# Editing a nanobody against a bacterial toxin 50 domain

The starting design is a nanobody that rests two loops, CDR2 and CDR3, on a bacterial toxin 50 domain-containing protein from Peptostreptococcus. Every structure and outcome here comes from computational prediction, without experimental confirmation.

Target: MNNFNNEKRKLTQLEVRQKNRSQDQGFKIDPSKTKVRDVDVKKTKDYLIQKAINDKIEETRKYIKSDECIKKIHEGKQGKHIVGHNNYDGKSYLAEEVDPQELVDAYHGTGDYKITSPNKNWVKKEFVFGKDTMEFVVDEVIREVTPTRYFSIHYSNEGTHIVPRKGPSNGKSRGNEKS

Starting binder: QVQLVESGGGSVQAGGSLRLSCAASGNTLNNYLVGWFRQAPGKEREGVAALNAKYRLLYYADSVKGRFTVSLDNAKNTVYLQMNSLKPEDTALYYCAASSDFRGTRFLEEKIYNYWGQGTQVTVSA

Folding the sequences together gives this model.
């Protein structure tokens, strides 16, 4: 399936038609054909932008799977998400039987990187939908605990840690959720 | 060692409200995981709600979420279960339980709770 070749072929045809029409005579300056050419140019730019985003995603995944990416759990950072740990302060947490290193080992390189522009730096987070519900989110206002299958893997020079997440908000986004 | 005494049970019509109390003696509840459990006739005892006061964590079974609220009064060393919009299926013997082992992932599992009250009956008529 090669949608790229089909799009490129369409743009080439439209470019040829526009060139021939300009050579025919000046009265054929048609705003609708100009608008059609502008749309075709925009489709080509949108394709190239999306390809650049996809390339960056692939490079990010290759980095995460490489030995250059530290995947060892940072005990202190992870402790912020383990009930009973000295660093725990009431935030979202892992089930007591969950080994965060096993989660990183199983899921690193499998998630979403939220890369939406080729020019923006990756924020060193990987968003994952897990196979089992072994994590819990805590509502910061009402303090209710709910299970979740979503988590993020946070990468750093000092190590890696798991943060439970509510998951994506389909259709009910509160605009830009506080971060 | 902590000793727990439930009160506030009784009979109520569907749609009504009750507040259960769990008064503790022998130790303060603010360093305990406190849970409410219930057992209907012929059924296994199930967790209903729990409170970890140290970390301010609240957990509710799906069947009671939005209808029941658990809270702690430190001055009275008493945990409450406010039960609203009661249904006949809420009919059960209700138990208060406490654990000093406050691991946060198993709030509604009986096995982590080492101190239990004697229970208070709640009956909800159709």
């Amino acid at each position: 399936m090669n949608n790229f070749n089909n799009e490129k072929r369409k743009l080439t045809q439209l470019e040829v038609r526009q060139k021939n029409r300009s050579q025919d005579q000046g009265f054929k300056i048609d705003p609708s054909k100009t608008k059609v050419r502008d749309v075709d140019v925009k489709k080509t730019k949108d394709y190239l932008i999306q390809k650049a985003i996809n390339d960056k995603i692939e490079e990010t995944r290759k980095y995460i799977k490489s030995d250059e990416c530290i995947k060892k759990i940072h005990e202190g950072k992870q402790g912020k998400h383990i009930v009973g740990h000295n660093n725990y302060d009431g935030k979202s947490y892992l089930a007591e039987e969950v080994d965060p290193q096993e989660l990183v080992d199983a899921y690193h390189g499998t998630g979403d990187y939220k890369i939406t522009s080729p020019n923006k730096n990756w924020v060193k987070k990987e968003f994952v939908f897990g196979k089992d519900t072994m994590e819990f989110v805590v509502d910061e206002v009402i303090r209710e605990v709910t299970p979740t299958r979503y988590f993020s893997i946070h990468y750093s020079n000092e190590g890696t840690h798991i943060v439970p997440r509510k998951g994506p908000s389909n259709g009910k986004s509160r605009g830009n959720e506080k971060s | 060692q902590v000793q727990l005494v439930e009160s506030g049970g009784g009979s109520v019509q569907a749609g009504g409200s009750l507040r259960l109390s769990c008064a503790a003696s022998g130790n303060t509840l603010n360093n305990y995981l406190v849970g409410w459990f219930r057992q209907a006739p012929g059924k296994e005892r199930e967790g209903v709600a729990a409170l970890n006061a140290k970390y301010r964590l609240l957990y509710y079974a799906d069947s009671v979420k939005g209808r029941f609220t658990v809270s702690l009064d430190n001055a009275k060393n008493t945990v409450y279960l406010q039960m609203n919009s009661l249904k006949p299926e809420d009919t059960a013997l209700y138990y208060c339980a406490a654990s000093s082992d406050f691991r946060g992932t198993r709030f509604l599992e009986e096995k982590i709770y080492n101190y239990w009250g004697q229970g208070t009956q709640v009956t909800v008529s159709a």

Numbering runs sequentially along each chain, without an antibody scheme. In the binder's CDR2, Leu58 pairs its backbone with target strand residues Arg143 and Val145, while framework Tyr60 rests on target Glu144. CDR3 meets the target loop from Tyr93 to Glu97.

Each step edits the binder and is compared with the baseline, the best design so far.

## Step 1: R103F + G104V

In CDR3, Arg103 grazes target Val83 and Glu96, and Gly104 has no steady partner. What happens if both become hydrophobic?

Prediction: The pair is severely damaging, and no reliable pose emerges. Lost charge or a crowded loop could be responsible, but the edits cannot be separated.

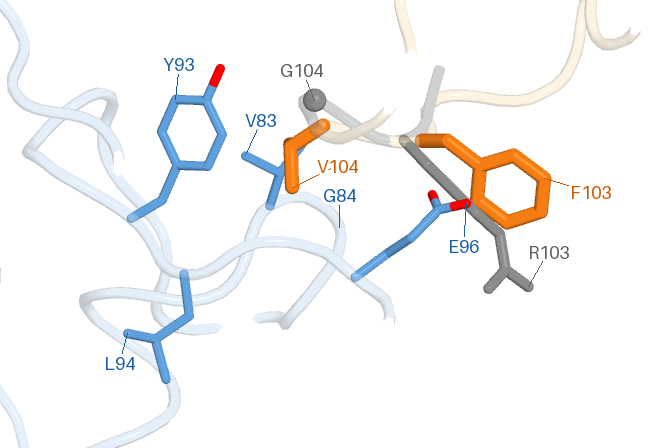
R103F + G104V overlaid on the baseline pose near target Val83 and Glu96, with old side chains gray, new ones orange and target residues blue. Each close-up shows one of several predicted models, with close polar atoms joined by dashes; the description keeps to bonds found in a majority of the models.

## Step 2: R106K

Arg106 in CDR3 forms a salt bridge with target Glu97. How does lysine compare?

Prediction: The edit is tolerated, with little change, and the baseline keeps arginine. Lysine makes the same bridge, suggesting that either positive group serves.

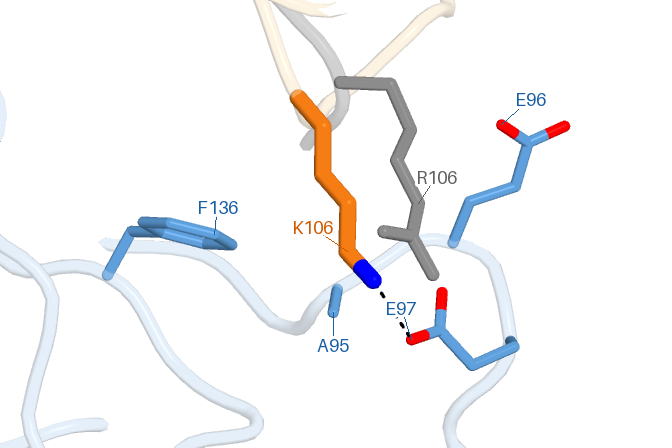
R106K beside target Glu97 and Phe136.

## Step 3: T105E

Thr105 in CDR3 packs against target Tyr93, Ala95, Glu96 and Phe136, and hydrogen bonds to Glu96's backbone. What does glutamate do here?

Prediction: It is highly damaging, leaving the placement uncertain. A longer, negative side chain probably suits neither the snug space nor the acidic target loop.

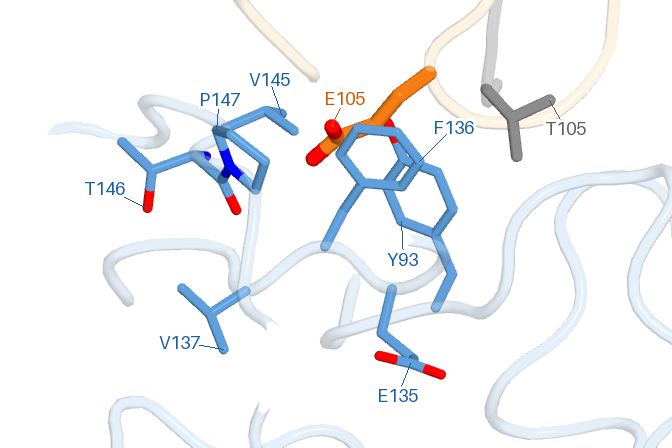
T105E overlaid on the baseline pose near target Tyr93 and Phe136.

## Step 4: R103L

Arg103 only brushes target Val83 and Glu96. What if it alone becomes leucine?

Prediction: Severe damage follows, with no dependable pose. Arginine's sparse contacts do not explain this, though its charge may complement the acidic surface nearby.

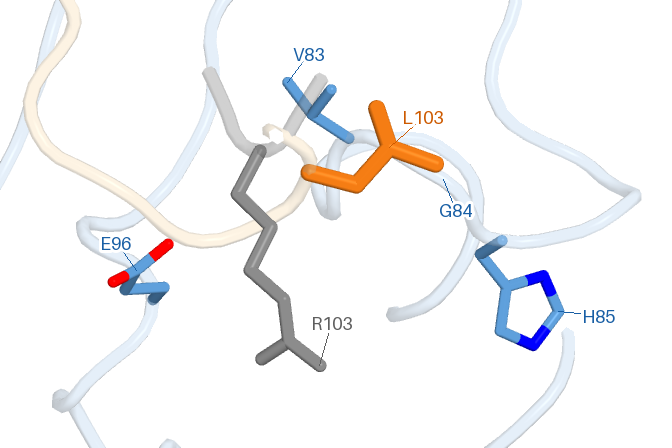
R103L overlaid on the baseline pose near target Val83 and Glu96.

## Step 5: L58V

Leu58 packs on target Arg143 and shares backbone hydrogen bonds with Arg143 and Val145. How does the shorter valine fare?

Prediction: Valine proves very damaging, and the binder has no convincing position. Valine usually suits strands, so leucine's particular reach and shape may matter.

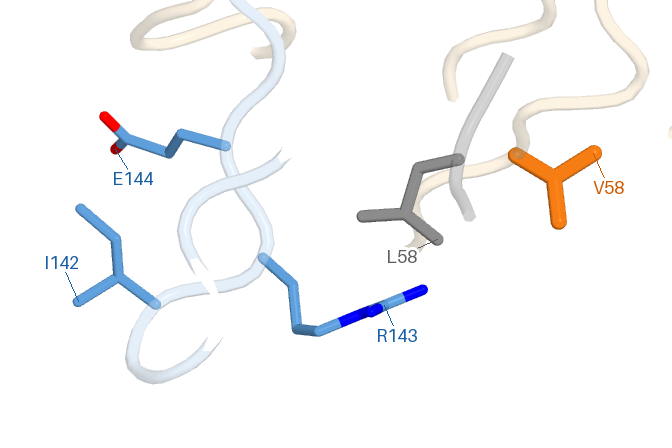
L58V beside target Ile142, Arg143 and Glu144.

## Step 6: Y59H + F102Y

Tyr59 in CDR2 packs on target Val145, while Phe102 in CDR3 skims target Val83. What comes of changing both rings?

Prediction: Together they are advantageous and become the baseline. His59 lightly touches target Phe136 and Val145, Tyr102 still skims Val83, and binder Thr105 gains a backbone hydrogen bond to target Glu96. CDR3 may settle better, but neither edit can be credited alone.

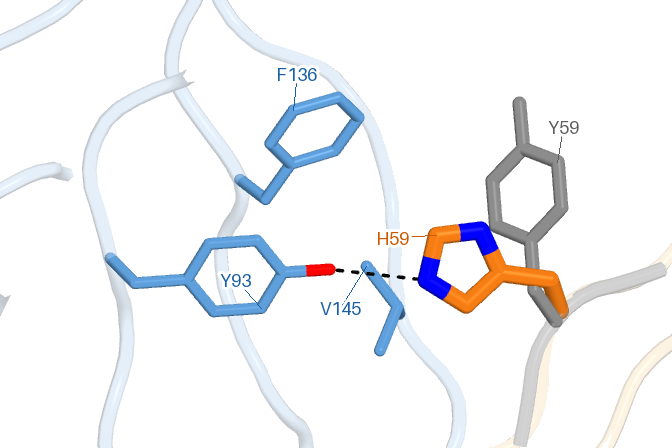
Y59H beside target Tyr93, Phe136 and Val145.

## Step 7: R103W

Arg103 now rests against target Gly84. What does tryptophan's broad ring bring?

Prediction: It brings heavy damage and no trustworthy pose. Like leucine, it lacks the charge and long, flexible reach that may favor arginine.

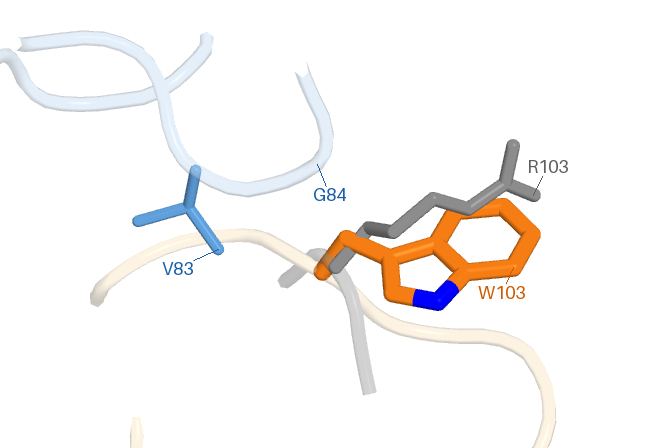
R103W overlaid on the baseline pose near target Val83 and Gly84.

## Step 8: L57F + R103Q

Leu57 in CDR2 packs against target Tyr93, Val138 and Val145, and Arg103 against target Gly84. How do a larger hydrophobe and a neutral polar residue combine?

Prediction: The combination is strongly damaging, with the pose unresolved. Crowding at 57 and lost charge at 103 are both plausible causes.

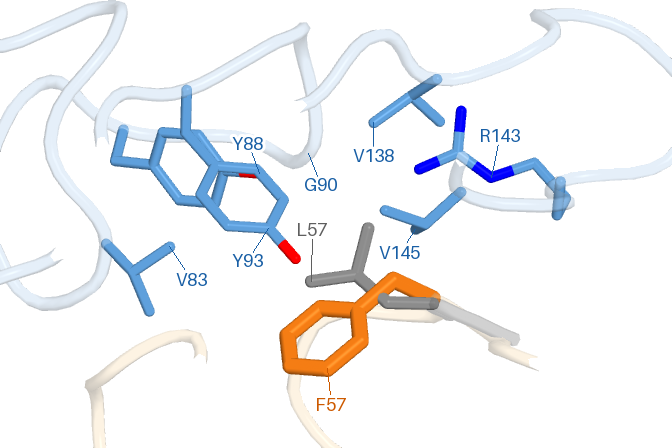
L57F overlaid on the baseline pose near target Tyr93, Val138 and Val145.

## Step 9: Y55R

Tyr55 in CDR2 lies against target Val83 and Tyr88, and its backbone hydrogen bonds to target Arg143. What follows if it becomes arginine?

Prediction: The damage is large, and no pose is credible. The edit likely sacrifices aromatic packing while adding positive charge near Arg143.

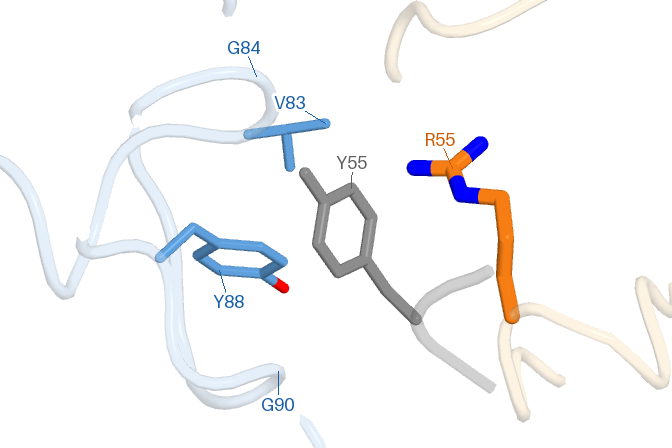
Y55R beside target Val83 and Tyr88.

## Step 10: G104P

Gly104 makes a glancing contact with target Glu96. What happens when the most flexible residue gives way to the most constrained?

Prediction: Proline is advantageous and joins the baseline. Its contact with Glu96 remains faint, so the benefit may come from holding CDR3 in a suitable shape.

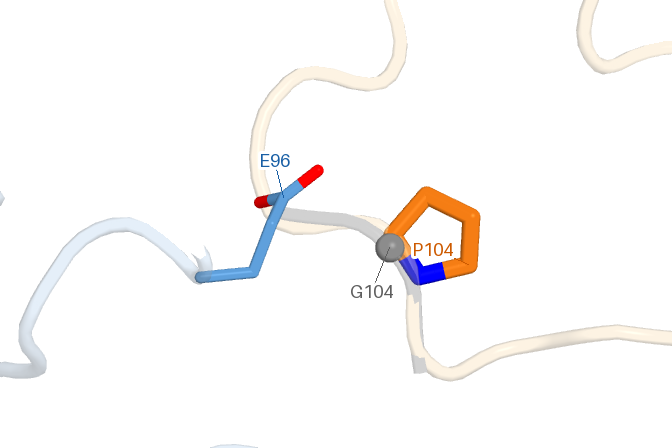
G104P beside target Glu96.

## Step 11: L58E

Leu58 still pairs with the target strand and leans on Arg143. How does a negative charge fare beside that arginine?

Prediction: Glutamate is plainly damaging and is dropped. Backbone pairing and packing on Arg143 persist, but no salt bridge appears. A nonpolar side chain of leucine's shape may simply fit better.

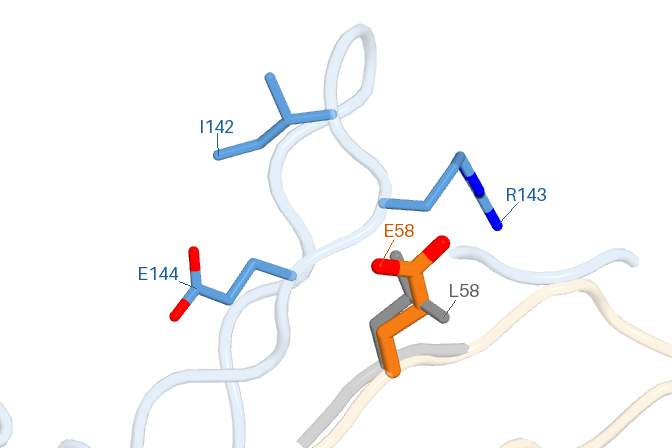
L58E beside target Arg143 and Glu144.

## Step 12: L57I + Y102D

Leu57 contacts target Gly90, Tyr93, Val138 and Val145, while Tyr102 just reaches target Val83. What do isoleucine and aspartate do together?

Prediction: They are severely damaging, and the model settles on no firm pose. Altered branching, a lost ring or added negative charge could each contribute.

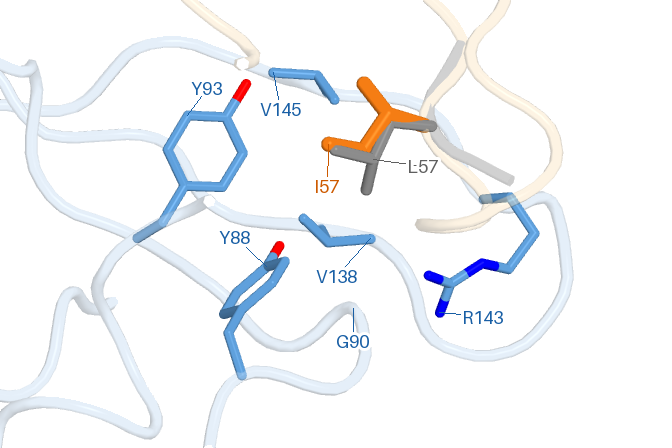
L57I overlaid on the baseline pose near target Tyr93, Val138 and Val145.

## Step 13: R56K + L57F

Arg56 in CDR2 hydrogen bonds through its backbone to target Arg143, with their positive charges close. Leu57 sits against target Gly90, Tyr93, Val138 and Val145. How do lysine and phenylalanine compare?

Prediction: This pair is deeply damaging, with no dependable placement. Phenylalanine also featured in step 8, which suggests crowding, but it is never tested alone.

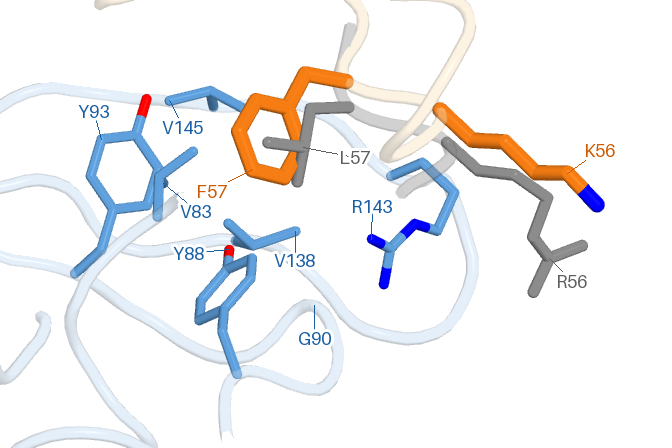
R56K + L57F near target Tyr93, Val138 and Arg143.

## Step 14: H59M

His59 now makes only light contact with target Val145. What does methionine change?

Prediction: The edit is advantageous and enters the baseline. Met59 packs on target Phe136 and Val145, and binder Arg106 also gains packing on Phe136. A flexible, nonpolar chain probably follows this hydrophobic surface better than histidine's polar ring.

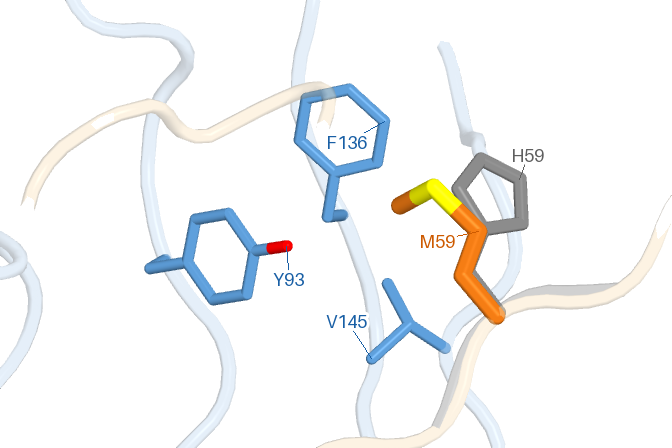
H59M beside target Phe136 and Val145.

## Step 15: L58S

Leu58 combines backbone pairing with packing on target Arg143. What difference does a small hydroxyl side chain make?

Prediction: Serine is clearly damaging, so leucine stays. The pairing survives, but a hydrogen bond to Arg143's backbone replaces the packing. With valine and glutamate, this suggests that leucine's size and nonpolar shape both count.

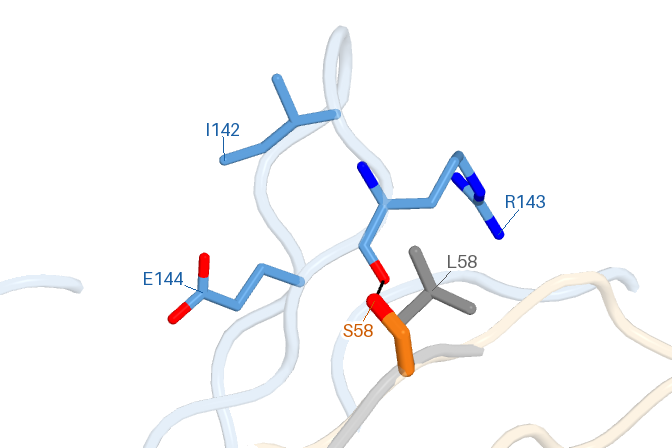
L58S beside target Ile142 and Arg143.

## Step 16: L57I

Leu57 currently packs on target Gly90, Val138 and Val145. How does its isomer do on its own?

Prediction: Isoleucine is distinctly damaging and is not kept. It retains those contacts and adds target Tyr93, and binder Arg56 no longer sits close to the charge of target Arg143. These changes do not explain the loss, though branching next to the backbone may strain CDR2.

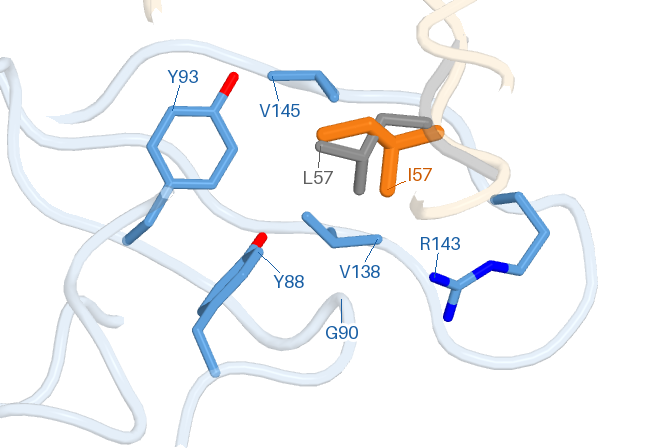
L57I beside target Gly90, Tyr93, Val138 and Val145.

## The resulting design

The best design is the baseline from step 14, carrying Y59M + F102Y + G104P. It is predicted to be far better than the start, with a confidently modelled interface.

Final binder: QVQLVESGGGSVQAGGSLRLSCAASGNTLNNYLVGWFRQAPGKEREGVAALNAKYRLLMYADSVKGRFTVSLDNAKNTVYLQMNSLKPEDTALYYCAASSDYRPTRFLEEKIYNYWGQGTQVTVSA

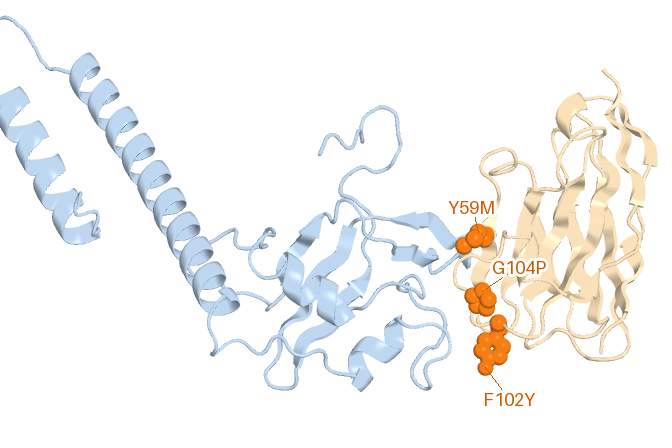
The final complex, with the target pale blue, the binder pale orange and the changed side chains as orange spheres.

## What this target wants from a binder

The predictions favor a CDR2 that pairs its backbone with target Arg143 and Val145, flanked by nonpolar packing. That means binder Tyr55 against target Val83 and Tyr88, Leu57 against Val138 and Val145, Leu58 against Arg143, and Met59 against Phe136 and Val145. Both leucines resist even conservative replacement.

In CDR3, they favor compact, polar Thr105 packing among target Tyr93, Ala95 and Phe136 and hydrogen bonding to Glu96, with a positive residue at 106 for target Glu97. Proline suits binder position 104, and Arg103 is worth keeping despite its few contacts. Tyrosine at 102 is supported only as part of a pair.

The predictions argue against glutamate at binder positions 58 and 105, arginine at 55, hydrophobic replacements at 103, and side chains that branch next to the backbone at 57 or 58.